Scientist: The target is an anti-sigma factor antagonist from Thermomonosporaceae: MRQLTLTTRGRDGCAVISLRGELDIASADDLRRHLHAARRTHGDHLVLDLDDLEFMDSHGLSVIIGCHKAVTAGAGSLALTGARPIVRRTLQITGLDRRLSLYDTVEEATASTARTARTAPAPAPPAGEAATRPEATPA

The starting nanobody, numbered sequentially along its chain, is: QVQLVESGGGLVQAGGSLRLSCAASGSISSFIFIGWYRQAPGKQRELVAAIVADVYIRYADSVKGRFTLSRDNAKNTVYLQMNSLKPEDTAVYYCNVMRGDMYWGQGTQVTVSS

Co-folded model of the target and the binder:
Amino acid sequence: MRQLTLTTRGRDGCAVISLRGELDIASADDLRRHLHAARRTHGDHLVLDLDDLEFMDSHGLSVIIGCHKAVTAGAGSLALTGARPIVRRTLQITGLDRRLSLYDTVEEATASTARTARTAPAPAPPAGEAATRPEATPA
Amino acid sequence: QVQLVESGGGLVQAGGSLRLSCAASGSISSFIFIGWYRQAPGKQRELVAAIVADVYIRYADSVKGRFTLSRDNAKNTVYLQMNSLKPEDTAVYYCNVMRGDMYWGQGTQVTVSS
């Protein structure tokens, strides 16, 4: 029996989450909690490294889809790397390969995400941060 | 929208066999995931057997060699043949399929007496 092992590291403005083992109904909630914690620590630009992921069931896939929706609602991103053939075919059949960013390596994913984050329009600053706070106007 | 109806559960003595069926209201040939899960009283639901990406069959270690997953696309039905049943196989068995959305049956009870 293979448990799911999850690790997170920061890289180039992204959280890189490595998945090893099996992602199924027994471990899907662990992934969900881990992703939530990674977003708090590193922000909403995520890279899932699937190089060592041997199996994924529908519950695992649902967590990934839900995470993608959550981060893109807030101008974040989710990229996947290193998917083995069975996981890659699963993504292709569902059409998620066209909705998610897929790369061969973590290096490619983090570089592309960093470029996207630098070149995307910045979210509007909080109201108190923009040019609406000129502090020098009191005469 | 897909509806799933499980059947074939019941009471059986240890060492016996049962075949579970899951009839789908639509074609099953395009699902990326077709599988069986089970939940024993007081325990978390667990994967029993699945066909993934139309070609890859996965069994839980606890049932490997005893259970066989199959399907009949013409009947839109998924089967779980359960041989050499043990009391620890006692659970409600659920059919699950996925094609974008995930669909569940209501479950069928399997009880294995010692």

Colleague: All structures and binding changes here are computed predictions, not measurements.

Scientist: Would the Met98His variant outcompete the starting design?

Colleague: No, it is predicted to lose. Met98, in CDR3, rests against the target's Ser58 and Leu61. Histidine is stiffer and more polar and may fit poorly in these surroundings, but with no reliable pose that is only an inference. The starting design remains our template.

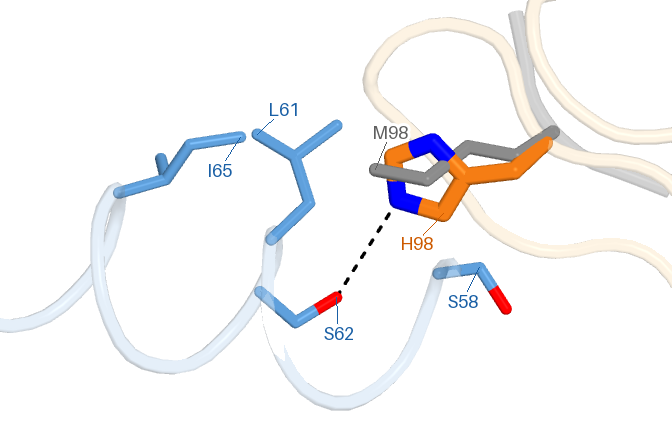
Met98His near the target's Ser58 and Leu61, with the old side chain gray, the new one orange and target residues blue. The close-ups each come from a single predicted structure, whose polar contacts are dashed; the discussion ignores those that don't recur across predictions.

Scientist: Give me a call on Ile32Val: keep, cut, or indifferent?

Colleague: Keep; predicted binding improves. This CDR1 residue still touches the target's Ile93 and Thr94 and now reaches Thr90. New hydrogen bonds also link the binder's Tyr37 to target Ser58, and the binder's Ala53 backbone to target Arg89. The shorter side chain may let the surfaces settle closer. This becomes the template.

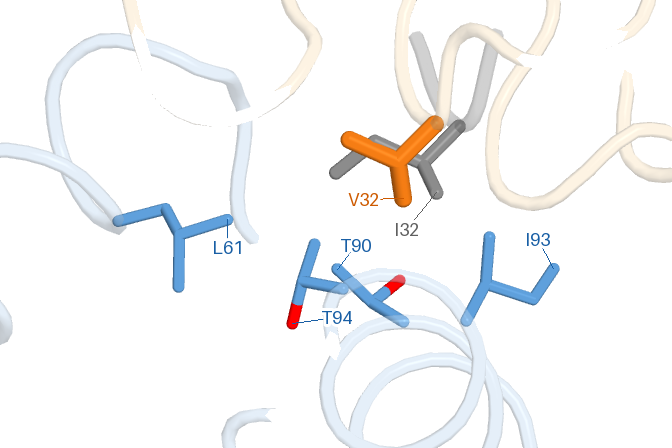
Ile32Val with the target's Thr90, Ile93 and Thr94.

Scientist: Suppose someone swapped in Ala53Phe + Arg58Leu. Would that be an upgrade?

Colleague: No, a large predicted downgrade, with no dependable pose. Both sit in CDR2. Ala53 lies against the target's Arg89, where a ring may not fit. Arg58 forms a salt bridge with target Glu22, which leucine cannot do. Either change could be responsible.

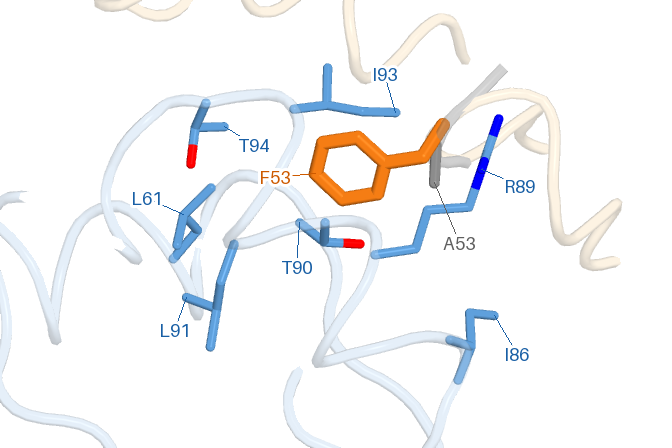
Ala53Phe, laid onto the template's pose, near the target's Ile86, Arg89, Thr90 and Ile93.

Scientist: Would swapping the template for Ala53Ile + Arg58Asn improve our hit?

Colleague: No, the prediction is a major setback, again without a settled pose. Isoleucine adds branched bulk beside the target's Arg89, and asparagine offers no charge to target Glu22. Both pairs enlarge binder position 53 while neutralizing 58, so the effects cannot be separated.

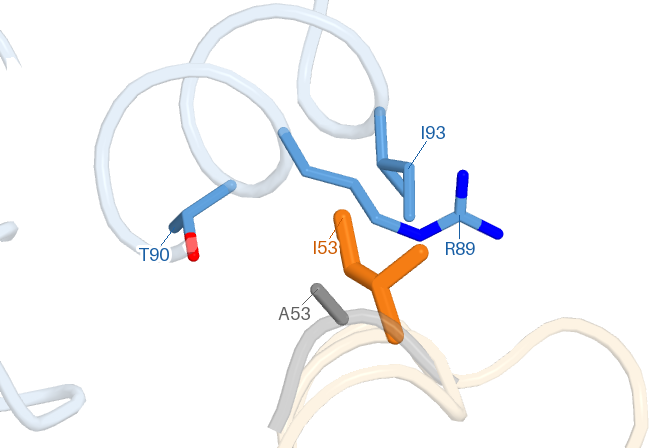
Ala53Ile, laid onto the template's pose, beside the target's Arg89, Thr90 and Ile93.

Scientist: Describe how Asp54Leu + Arg58Lys binds compared with the template.

Colleague: More tightly, in the model. Lysine preserves the salt bridge to the target's Glu22 and the contact with its Phe55. In CDR2, Asp54 only grazed target Arg89 and Ile93, whereas leucine sits against Ile93, a natural hydrophobic pairing. The binder's Ala53 loses its backbone hydrogen bond, yet the pair comes out ahead and both mutations enter the template.

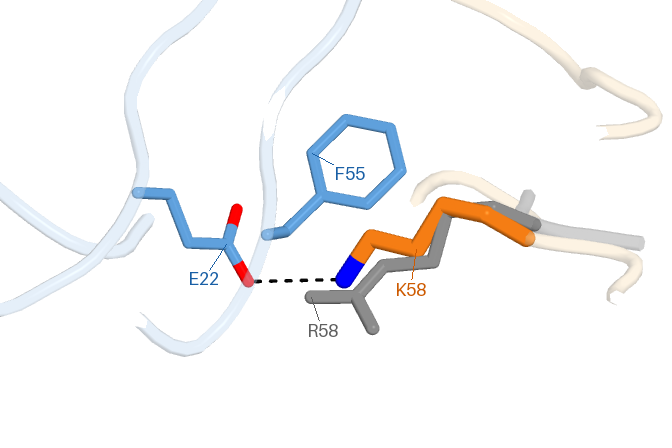
Arg58Lys with the target's Glu22 and Phe55.

Scientist: Is Phe33Asn + Val52Pro + Ala53Gly worse at binding than the template?

Colleague: Yes, it is predicted to be much worse, and no convincing pose emerges. Phe33, in CDR1, covered the target's Asp57 and Ser58. In CDR2, Val52 touched target Phe55 and Ile86, and Ala53 touched Arg89. The mutations may thin out that packing, and proline beside glycine could reshape the loop.

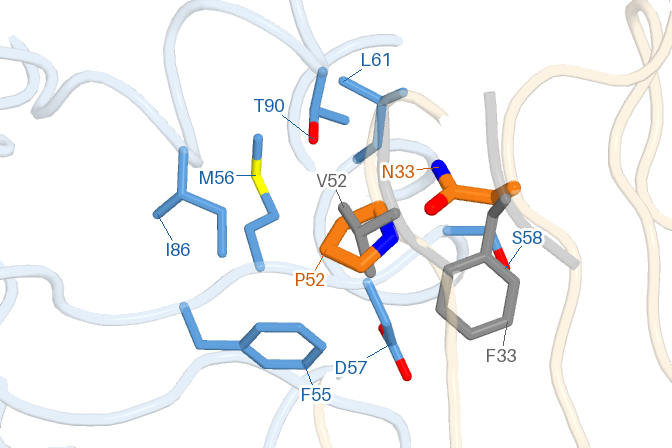
Val52Pro and Phe33Asn near the target's Phe55, Asp57, Ser58 and Ile86.

Scientist: Would Ser30Tyr + Leu54Phe + Asn96Val outcompete the template?

Colleague: No, it is expected to lose badly, and the model cannot place it with confidence. Ser30, in CDR1, skimmed the target's Ile93 and Leu54 leaned on it, so two aromatic rings might crowd that spot. Valine also cannot make the hydrogen bond that Asn96, in CDR3, gave target Ser58.

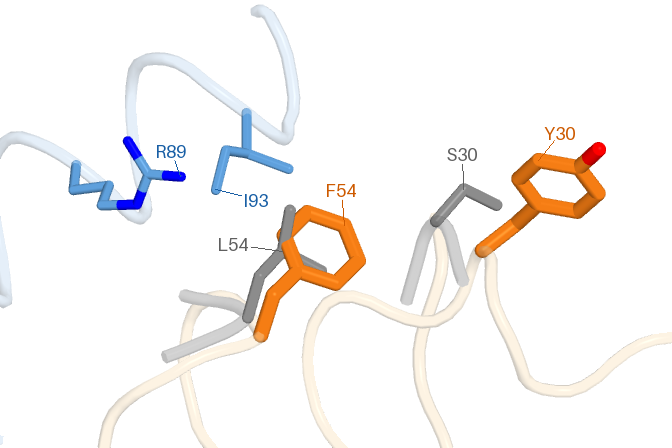
Leu54Phe and Ser30Tyr near the target's Arg89 and Ile93.

Scientist: What is your call on Phe33Gln: keep, cut, or indifferent?

Colleague: Indifferent; predicted binding is about flat. Glutamine stays against the target's Asp57 and Ser58, and adds hydrogen bonds to Ser58, including its backbone. Those bonds may just offset the loss of the ring's broad surface. The template is unchanged.

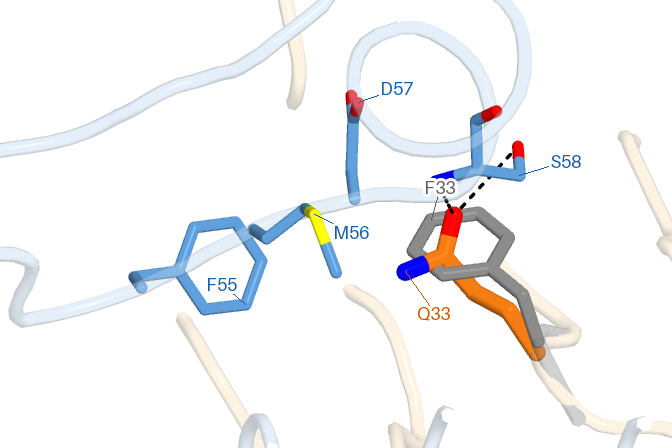
Phe33Gln with the target's Asp57 and Ser58.

Scientist: Suppose someone swapped in Phe33Gln + Met98His + Met102Leu. Is that an upgrade?

Colleague: Yes, a large predicted upgrade. Gln33 and His98 both hydrogen-bond to the target's Ser58, while the binder's Asn96 switches its bond from Ser58 to target His59. Leu102, in CDR3, touches Ser58 and His59 as methionine did. The binder's Val32 does lose contact with target Thr90 and Ile93.

Met98His lost on its own earlier and Phe33Gln alone was neutral, so context seems to matter. Perhaps glutamine leaves histidine room to join a polar network, though leucine may contribute too. All three enter the template.

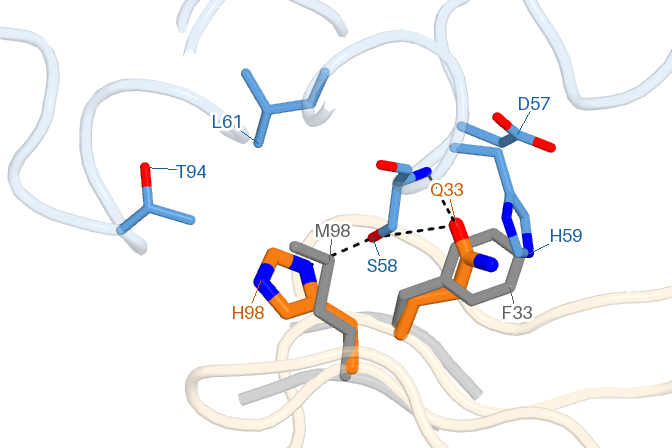
Phe33Gln and Met98His near the target's Asp57, Ser58 and His59, with the old binder laid onto the new pose.

Scientist: Would moving to Leu54Pro + Tyr56Asn + Tyr103Phe improve our hit?

Colleague: No, it is a severe predicted setback with no trustworthy pose. In CDR2, Leu54 and Tyr56 covered the target's Ile93 and Ile86. Proline may distort the loop, and asparagine offers little hydrophobic surface. Tyr103, in CDR3, had no consistent target contact, making it a less obvious suspect.

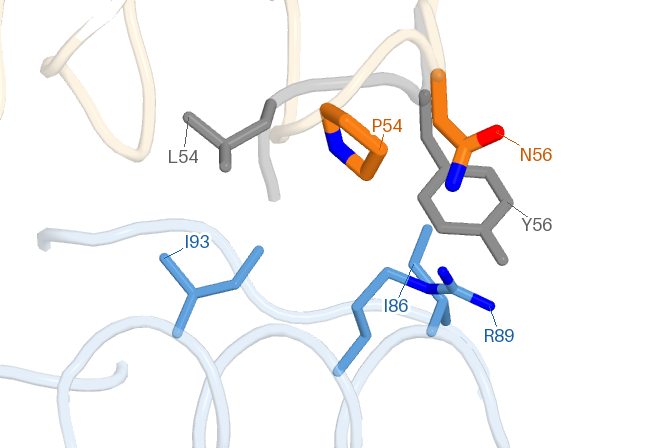
Tyr56Asn and Leu54Pro, laid onto the template's pose, near the target's Ile86, Arg89 and Ile93.

Scientist: How does Gln33Leu + Tyr56Leu bind compared with the template?

Colleague: Far more weakly, by prediction. Leu56 still meets the target's Ile86, and Leu33 spreads across target Asp57, Ser58, Leu61 and Thr90. But the Gln33 hydrogen bonds to Ser58 vanish, as does the one from the binder's His98, and Asn96 returns from His59 to Ser58. Extra packing apparently cannot replace that network, although losing the tyrosine ring may also cost something.

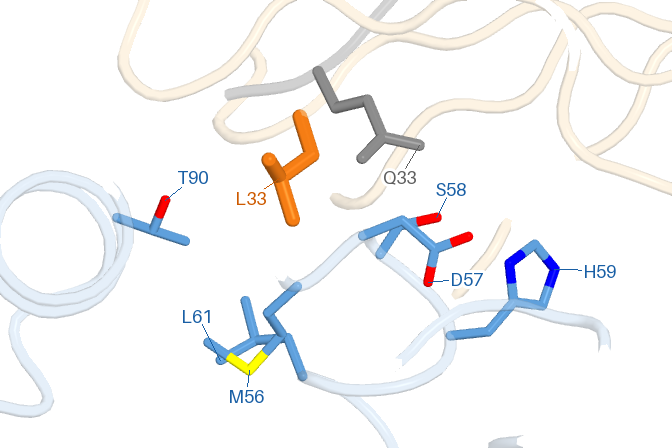
Gln33Leu with the target's Asp57, Ser58, Leu61 and Thr90.

Scientist: Is Gln33Phe + Leu102Ile worse at binding than the template?

Colleague: Yes, far worse in the prediction. Ile102 keeps leucine's contacts with the target's Ser58 and His59, and Phe33 lies on Asp57 and Ser58 but cannot hydrogen-bond. The binder's His98 and Asn96 also lose their bonds to Ser58 and His59, respectively. Phenylalanine matched glutamine when Met98 was present, so His98 may need a polar neighbor, though isoleucine's share is unknown.

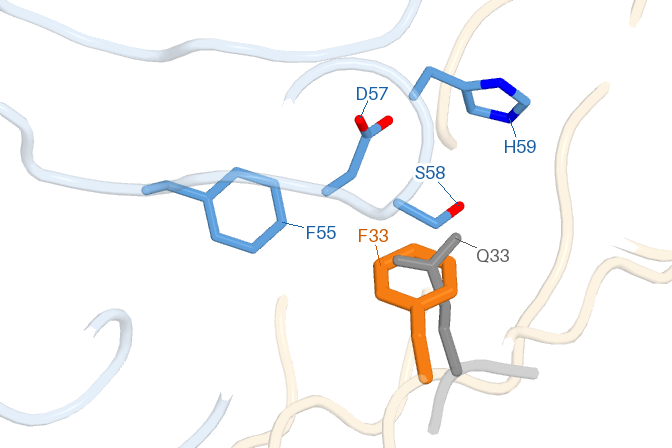
Gln33Phe with the target's Asp57, Ser58 and His59.

Scientist: Would Val32Thr + Val55Thr + Lys58Arg outcompete the template?

Colleague: No, it is predicted to lose by a wide margin. Arg58 retains the salt bridge to the target's Glu22 but comes close to target Arg2, a like charge. Thr32 puts a polar group against target Ile93 and Thr94, while Thr55, in CDR2, only brushes Arg89, as valine did. The binder's His98 also loses its bond to target Ser58. Repulsion may contribute, but earlier templates tolerated Arg58 and nothing isolates it here.

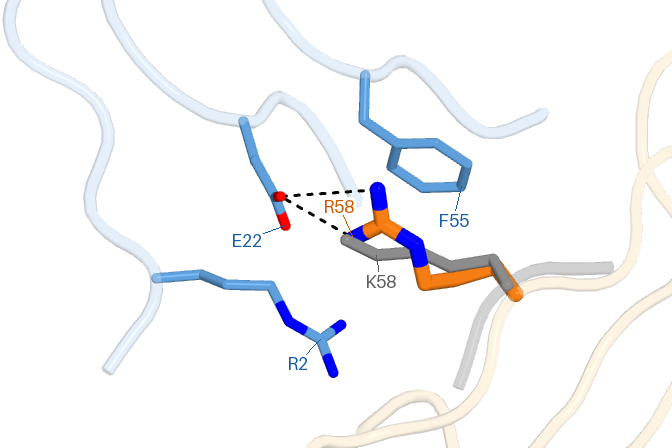
Lys58Arg with the target's Arg2, Glu22 and Phe55.

Scientist: And Leu54His + Arg99Glu: keep, cut, or indifferent?

Colleague: Keep; modelled binding improves. His54 lies against the target's Ile93 as leucine did, and the binder's Val32 and Val52 regain contact with target Ile93 and Ile86, respectively. Position 99, in CDR3, has no lasting target contact with either charge. The contacts don't reveal which mutation helps, and both go into the template.

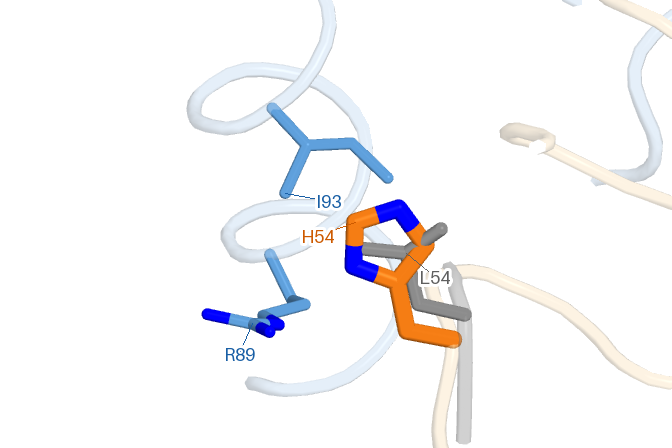
Leu54His with the target's Arg89 and Ile93.

Scientist: Would Gln33Pro + His54Gly + Tyr56Gln be an upgrade?

Colleague: No, a steep predicted downgrade, with no credible pose. Proline cannot make the Gln33 hydrogen bonds to the target's Ser58, glycine leaves no side chain for target Ile93, and glutamine replaces the ring on target Ile86. Any of these could matter, and the template stays.

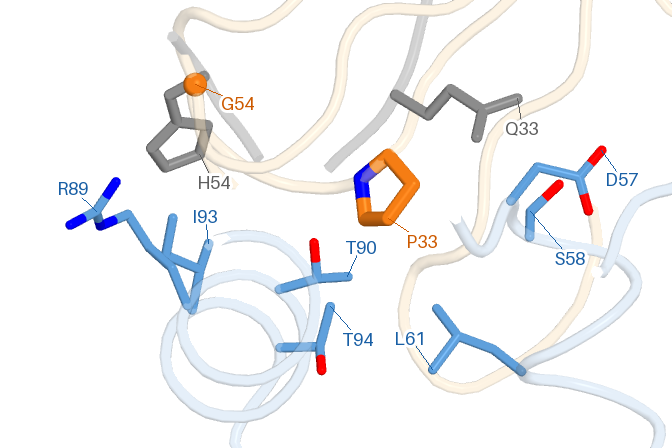
Gln33Pro and His54Gly near the target's Ser58, Arg89 and Ile93.

Scientist: Which design comes out best overall?

Colleague: The one carrying Ile32Val + Phe33Gln + Asp54His + Arg58Lys + Met98His + Arg99Glu + Met102Leu. It has a confident modelled interface and is predicted to bind far better than the start.

Its sequence is: QVQLVESGGGLVQAGGSLRLSCAASGSISSFVQIGWYRQAPGKQRELVAAIVAHVYIKYADSVKGRFTLSRDNAKNTVYLQMNSLKPEDTAVYYCNVHEGDLYWGQGTQVTVSS

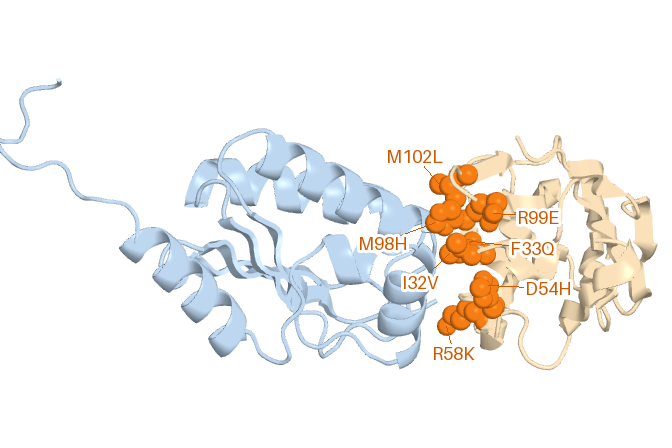
The final complex, with the target pale blue, the binder pale orange and side chains that differ from the start as orange spheres.

Scientist: So what does this target want from a binder?

Colleague: The predictions favor a polar network around the target's Ser58 and His59, supplied by the binder's Gln33, His98 and Asn96 together, with Leu102 alongside and framework Tyr37 bonding to target Asp57.

Around that, they favor covering the target's hydrophobic side chains. The binder's Val32 and His54 meet Ile93, Val52 and Tyr56 meet Ile86, and Leu47 and Val52 meet Phe55. Framework Tyr37, Arg45 and Trp104 cover target Ile25, though they were never varied. The predictions also favor a small residue at binder position 53 beside target Arg89, and a positive charge at 58 for target Glu22, with lysine in the best design.

They disfavor hydrophobic residues at binder position 33 once His98 is present, bulk at 53 combined with a neutral 58, proline or glycine in the contacting stretch of CDR2, and replacing Tyr56. Those warnings come from combined mutations, so each is less certain for any single position.